# Mutating a nanobody against a Chitinolyticbacter response regulator

The target is a response regulator from Chitinolyticbacter, possibly one domain of it: MLTVLILEDHADLLECVAEELECLGHRPICSRTIDEARAQLAKHDDISVLITDLQLDGEMRGEAFALAAQAAHPGLRVVVTTGHSAEKLSEEGRRRFALLCKPYTFDALAQAIASPPPTPGMP

The starting nanobody, numbered sequentially rather than by an antibody scheme: QVKLEESGGGSVQTGGSLRLTCAASGRTSSTGSMGWFRQAPGKEREFVSGIDLEFGITGYADSVKGRFTISRDNAKNTVDLQMNSLKPEDTAIYYCAASLSIVPGRSEESYDYWGQGTQVTVSS

Predicted starting complex, target first:
């Protein structure tokens, strides 16, 4: 069982992902904004996975948020999701995070949250 | 160039509180990160707490979690460390540190700028 923080500003997708995580035997924590996700990270020290959209509120802030979250919480695994295939992670993000393009299958989601990043990032 | 100045150190009895402030000058954006480290006599400098300046995500060493609170004021370019329920083990020189990257980590090598330190002494 993993405790998984989801940062997704689209409410229907957020609920769908949360329900699937519960079906997989995980504990989802939902957030629609960066402020909510930050508050949840401060409140719950057992969050082991962050799933964050790359684009948040019309801006490409998801990677920067994930980098800051992982720096503050060592051992946090990160999956970044994106709705546009041309949107790419930085070199640092590719070393540290998994990337899932929407629409993704539940199998792909399950594999991403269960696997460490392909290459450990430098701190 | 970023210059850091700590203030608020001093002596208190066990169970007391202190508030440290780190003022940064030369910083022109709300990106980056700041943190507090401490060095007790005869020990290596250790991470205490950190905060990123864009998102406000905080991190704490296990030894201070629940007792210390880090906060930022981007308008003033300051970062504060509120230290409650102080113990003799918290006696150390406390250093403010900063990185222009939002991914500083918890090790000293992740930080580019350092203050001169301020003494905190907790008596029995």
């Amino acid at each position: 069982m993993l405790t998984v923080l989801i940062l997704e500003d689209h409410a229907d997708l957020l609920e769908c992902v949360a329900e699937e995580l519960e079906c997989l035997g995980h504990r989802p924590i939902c957030s629609r904004t960066i402020d909510e996700a930050r508050a949840q990270l401060a409140k719950h020290d057992d969050i082991s996975v962050l799933i964050t959209d790359l684009q948040l509120d019309g801006e490409m802030r998801g990677e920067a948020f994930a980098l800051a979250a992982q720096a503050a919480h060592p051992g946090l695994r990160v999956v970044v999701t994106t709705g546009h295939s041309a949107e790419k992670l930085s070199e640092e993000g590719r070393r540290r995070f998994a990337l899932l393009c929407k629409p993704y299958t539940f199998d792909a989601l399950a594999q991403a949250i269960a696997s460490p990043p392909p290459t450990p990032g430098m701190p | 160039q970023v210059k850091l100045e700590e203030s608020g150190g001093g002596s208190v009895q066990t169970g007391g509180s202190l508030r440290l402030t780190c003022a940064a000058s030369g910083r022109t954006s709300s990106t980056g990160s700041m943190g507090w480290f401490r060095q007790a006599p005869g020990k290596e400098r250790e991470f205490v707490s950190g905060i990123d300046l864009e998102f406000g995500i905080t991190g704490y060493a296990d030894s201070v979690k629940g007792r210390f609170t880090i906060s930022r004021d981007n308008a003033k370019n300051t970062v504060d460390l509120q230290m409650n329920s102080l113990k003799p083990e918290d006696t150390a020189i406390y250093y403010c540190a900063a990185s222009l990257s939002i991914v500083p980590g918890r090790s000293e090598e992740s930080y580019d700028y350092w203050g001169q330190g301020t003494q905190v002494t907790v008596s029995s």

Every structure and outcome here comes from computational prediction, and none from a laboratory measurement.

1. Q: Is binding to the target enhanced by the F55D variant? A: No, predicted binding is diminished. In the starting design, F55 in the nanobody's CDR2 loop rests against target I34, R61, A64 and F65, and makes a backbone hydrogen bond to target R38. With aspartate, no reliable binding pose emerges. A small, charged side chain probably cannot replace a ring on this largely nonpolar patch, even with arginines nearby. The starting design remains the current lead.

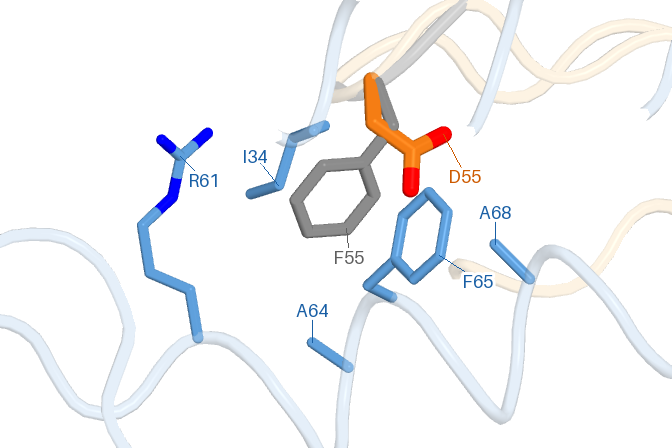
F55D overlaid on the earlier pose near target I34, R61 and F65, with the old side chain gray, the new one orange and target residues blue. Each close-up shows one of several predicted models, with close polar atoms joined by dashes; the text follows the consensus of the predictions, so the two can differ.

2. Q: Would the variant with F55Y, I57Y and V103L bind less well than the current lead? A: Yes, it is predicted to bind less well, so the lead stays. Besides altering F55, it enlarges I57, which lies against target R38, F65, A68 and A69, and CDR3's V103, which meets target L67. The new pose is uncertain. Crowding is plausible, but we cannot blame any one mutation.

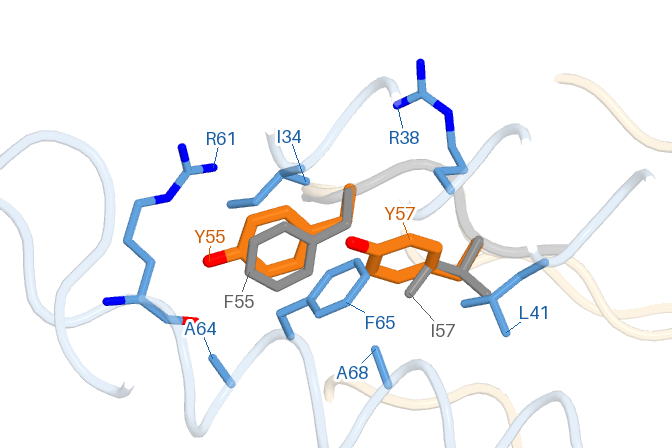
I57Y and F55Y overlaid on the earlier pose, near target I34, R38, F65 and A68.

3. Q: Would I57Y alone be considered an affinity-maturing change? A: No, it erodes predicted affinity and is dropped. Isoleucine's contacts with target R38, F65, A68 and A69 give way to an unresolved pose. Tyrosine's long, rigid side chain may be too bulky to fit against these helices.

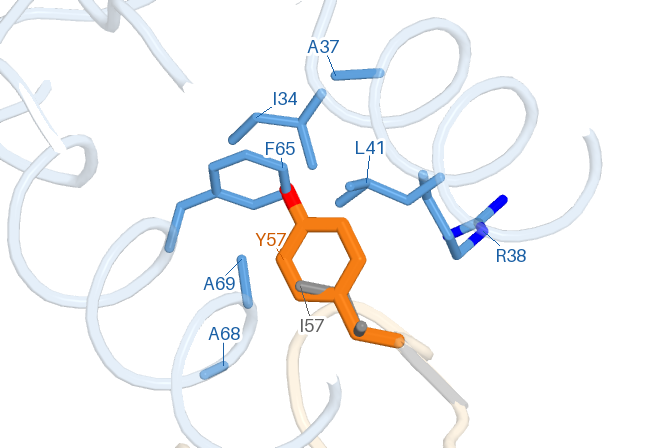
I57Y overlaid on the earlier pose, near target R38, F65, A68 and A69.

4. Q: I102L: good idea or bad idea for binding? A: Neither, really. Modelled binding holds steady, and the lead keeps I102. This CDR3 residue only grazes target A64 and A68, and leucine only grazes A68. With so little contact, exchanging similar hydrophobic side chains apparently matters little.

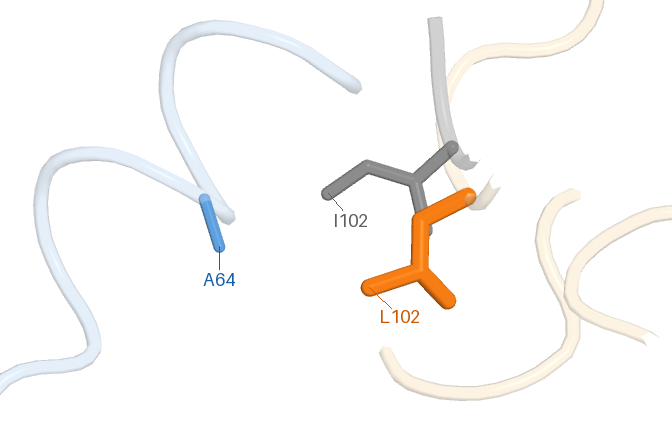
I102L beside target A64.

5. Q: Should D52Y, G56S and S110V go into the affinity-maturation round? A: No; together they are predicted to undermine binding. In CDR2, D52 sits against target A68 and G56 brushes target R38, while S110 in CDR3 has no lasting target contact. The variant cannot be placed with confidence. Added bulk at 52 or 56 could be responsible, but the effects are not separated.

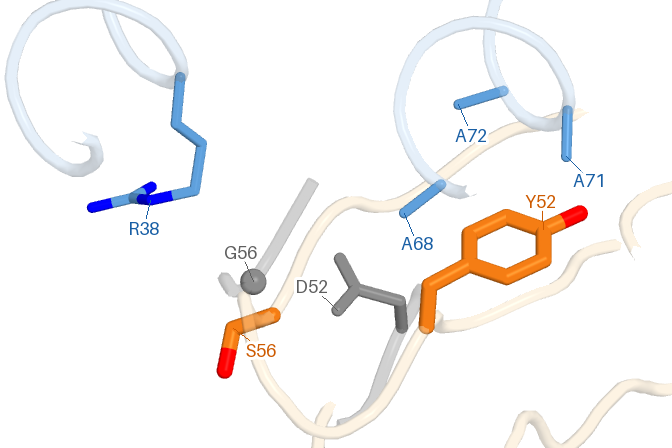
D52Y and G56S with target R38, A68, A71 and A72.

6. Q: Where does the I57L variant stand relative to the current lead? A: Ahead in predicted binding, and it becomes the lead. Leucine touches the same target residues as isoleucine: R38, F65, A68 and A69. The contacts alone therefore don't explain the gain. Perhaps branching one carbon farther from the backbone gives a closer fit.

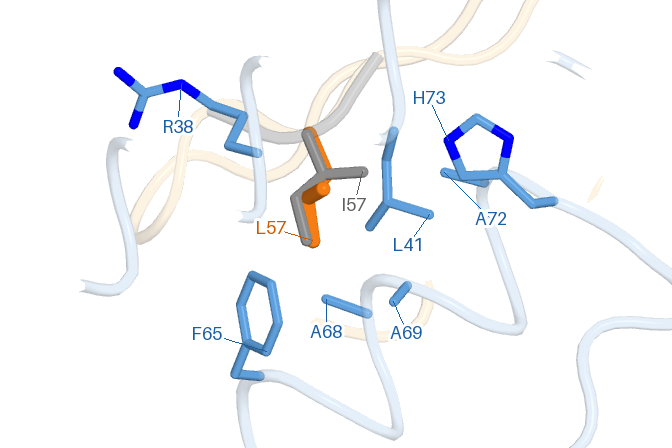
I57L among target R38, F65, A68 and A69.

7. Q: Is binding enhanced by F55W? A: No, computed binding is greatly diminished, so F55 stays. In the current lead, its ring contacts target I34, R61, A64, F65 and now A68. Tryptophan yields no dependable pose. Being aromatic seems insufficient here, possibly because the double ring exceeds the available space.

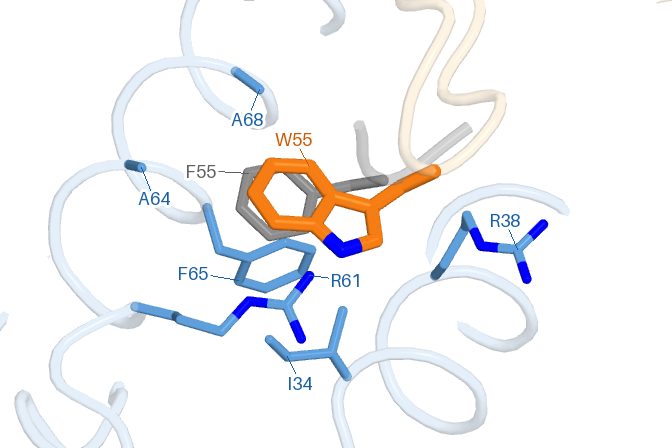
F55W with target I34, R38, R61 and F65.

8. Q: Would the F55L variant bind less well than the current lead? A: Yes, far less well in the prediction, and it is set aside. Leucine is hydrophobic too, yet the complex becomes uncertain. It probably cannot cover the surface around target I34 and F65 as a broad, flat ring does.

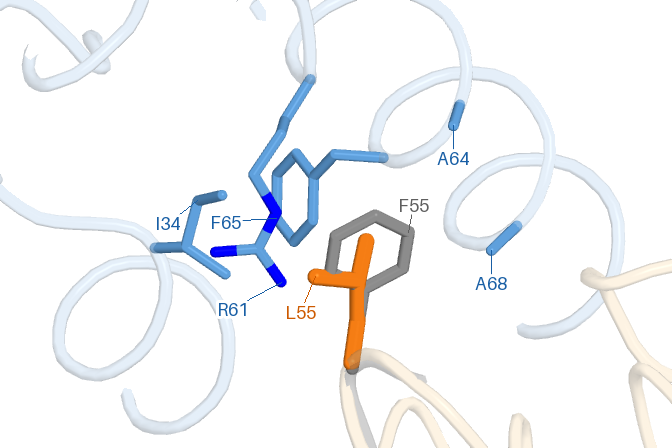
F55L overlaid on the earlier pose, near target I34, A64 and F65.

9. Q: Would E54D, P104V and R106Y together count as affinity-maturing? A: No, they severely erode predicted affinity, leaving the lead unchanged. CDR2's E54 forms a salt bridge with target R61. In CDR3, P104 leans on target A71, while R106 hydrogen-bonds to the backbone of target A72 and lies against P74. The variant has no trustworthy pose. Shortening the acid, freeing the proline's backbone or removing the arginine could each contribute.

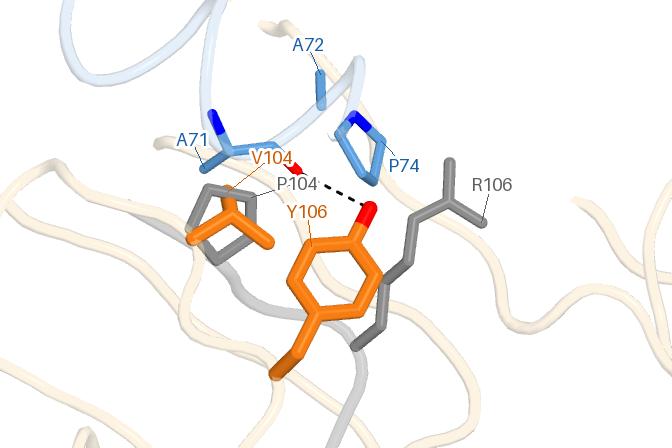
R106Y and P104V with target A71, A72 and P74.

10. Q: F55Y on its own: good idea or bad idea? A: Bad idea by the prediction; binding drops sharply, and the lead holds. Tyrosine adds only a hydroxyl, yet the nanobody can no longer be placed reliably. Where phenylalanine nestles among target I34, A64 and F65, that hydroxyl may clash or be buried without a hydrogen-bond partner.

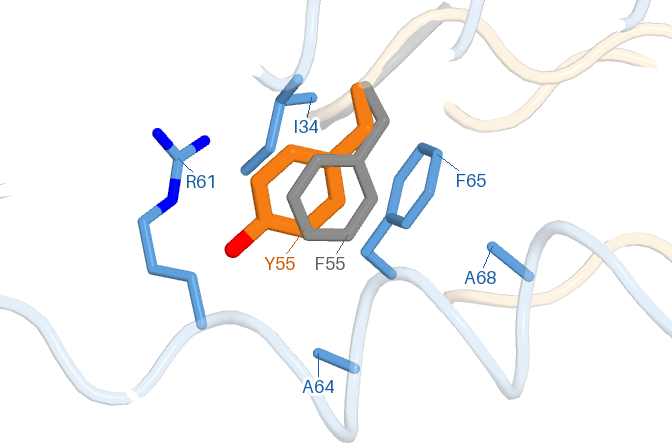
F55Y overlaid on the earlier pose, near target I34, A64 and F65.

11. Q: Should F55D go into the maturation round now that the lead carries L57? A: No; it is expected to undermine binding severely. The ring that contacts target I34, R61, A64, F65 and A68 is gone, and the pose is again unresolved. Leucine at 57 apparently cannot compensate for that lost packing.

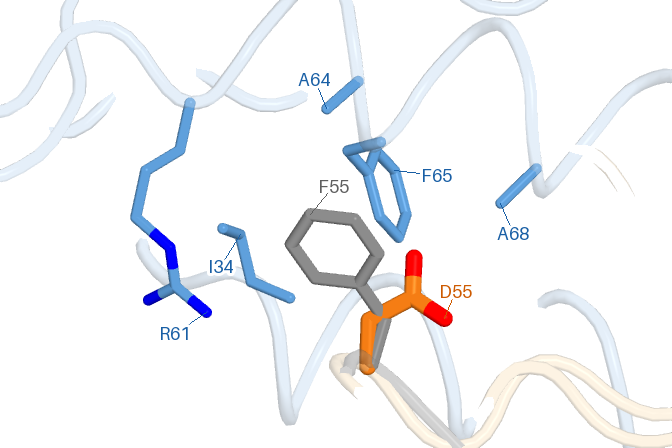
F55D overlaid on the earlier pose, near target I34, R61, F65 and A68.

12. Q: Where does the variant with D52S, L57I and V103A stand against the current lead? A: Far behind in modelled binding, so it is not kept. In the lead, D52 only skims target A68, L57 sits against target R38, F65, A68 and A69, and V103 meets target L67 and A71. No convincing pose remains. L57I reverses an earlier gain and may contribute, but this variant cannot apportion the loss.

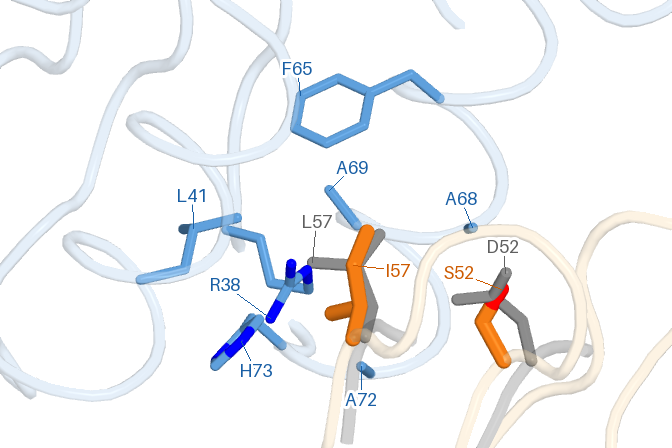
L57I and D52S with target R38, F65, A68 and A69.

13. Q: Is binding enhanced by V103A alone? A: Yes, predicted binding is greatly enhanced, and this becomes the current lead. Alanine keeps the contact with target L67 and gives up A71, while the nanobody's I102 now settles against target A68. A smaller side chain may let CDR3 seat better on the helix. The loss in variant 12 thus probably comes from D52S, L57I or the way the mutations combine.

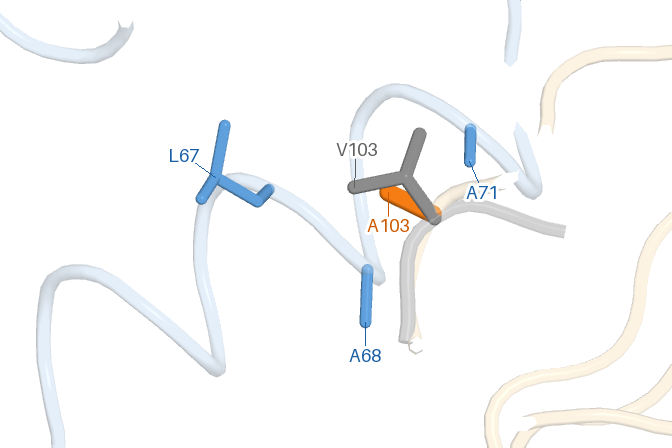
V103A with target L67, A68 and A71.

14. Q: Would the variant with T31I, L57V and T58A bind less well than the current lead? A: No, it is predicted to bind better, and all three mutations carry forward. V57 retains target F65 and gains A72, but loses R38, A68 and A69. Before and after, position 31 in CDR1 makes no stable target contact, and position 58 only brushes target A72 and H73. These contacts offer no clear explanation.

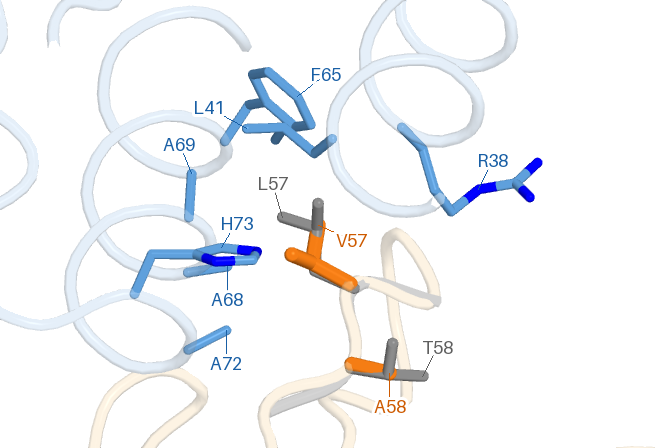
L57V and T58A with target F65, A72 and H73.

15. Q: Would R106K be considered an affinity-maturing change? A: No, it erodes computed affinity, so R106 stays. Lysine still touches target P74 but loses the hydrogen bond to the backbone of target A72. The nanobody's V57 also shifts from target A72 to A68. Since the charge is preserved, arginine's reach and hydrogen-bonding geometry are probably what matter.

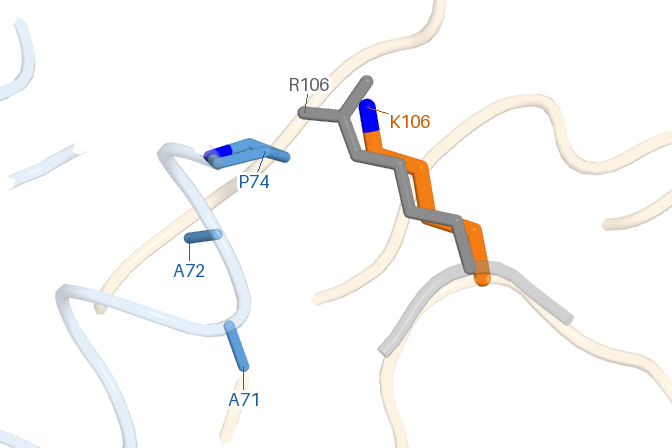
R106K with target A71, A72 and P74.

16. Q: V57L: good idea or bad idea for binding? A: Good idea; predicted affinity rises, and this variant takes the lead. Leucine keeps target F65, releases A72 and recovers R38, A68 and A69, probably filling the site better than the shorter valine. This suggests that variant 14 gains despite L57V, through T31I, T58A or both.

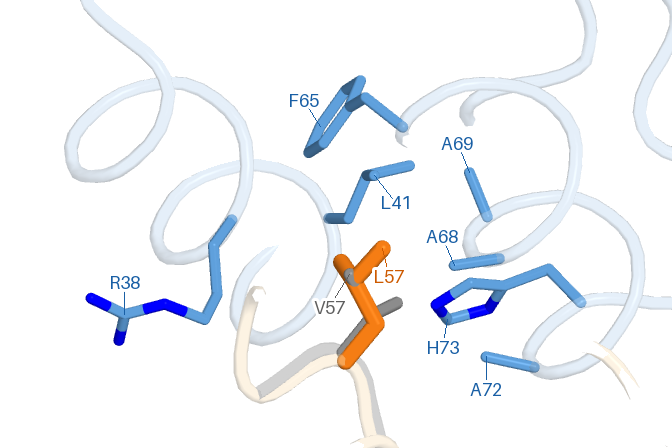
V57L among target R38, F65, A68 and A69.

The best design overall is variant 16, which carries T31I, I57L, T58A and V103A. Its interface is confidently modelled, and it is predicted to bind far better than the starting nanobody.

Its sequence is: QVKLEESGGGSVQTGGSLRLTCAASGRTSSIGSMGWFRQAPGKEREFVSGIDLEFGLAGYADSVKGRFTISRDNAKNTVDLQMNSLKPEDTAIYYCAASLSIAPGRSEESYDYWGQGTQVTVSS

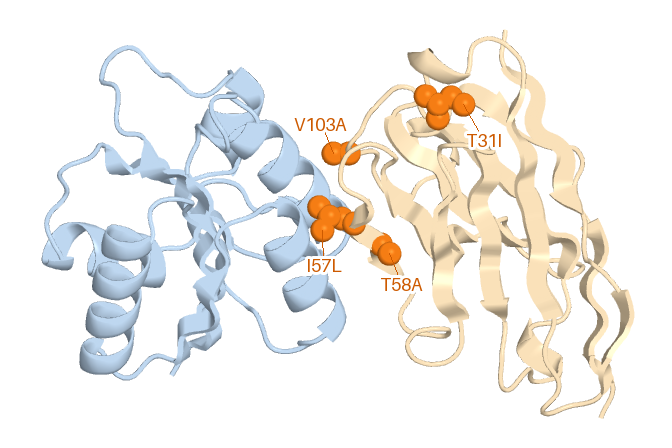
The whole final complex, with the target pale blue, the nanobody pale orange and side chains that differ from the start as orange spheres.

So what does this target want from a binder? The predictions favor closely fitted hydrophobic side chains on its helices. In CDR2, that means phenylalanine at 55, against target I34, R61, A64 and F65, and leucine rather than isoleucine or valine at 57, against target R38, F65, A68 and A69. In CDR3, it means a small alanine at 103, beside target L67.

Polar contacts complete the modelled interface. Nanobody R106 reaches the backbone of target A72, and E54 pairs with target R61, although E54 is never mutated alone. T31I and T58A are favored as a pair, for reasons the contacts leave open. The predictions argue against aspartate, leucine, tyrosine or tryptophan at 55, tyrosine at 57 and lysine at 106. At these positions, even a close chemical relative can be a poor substitute.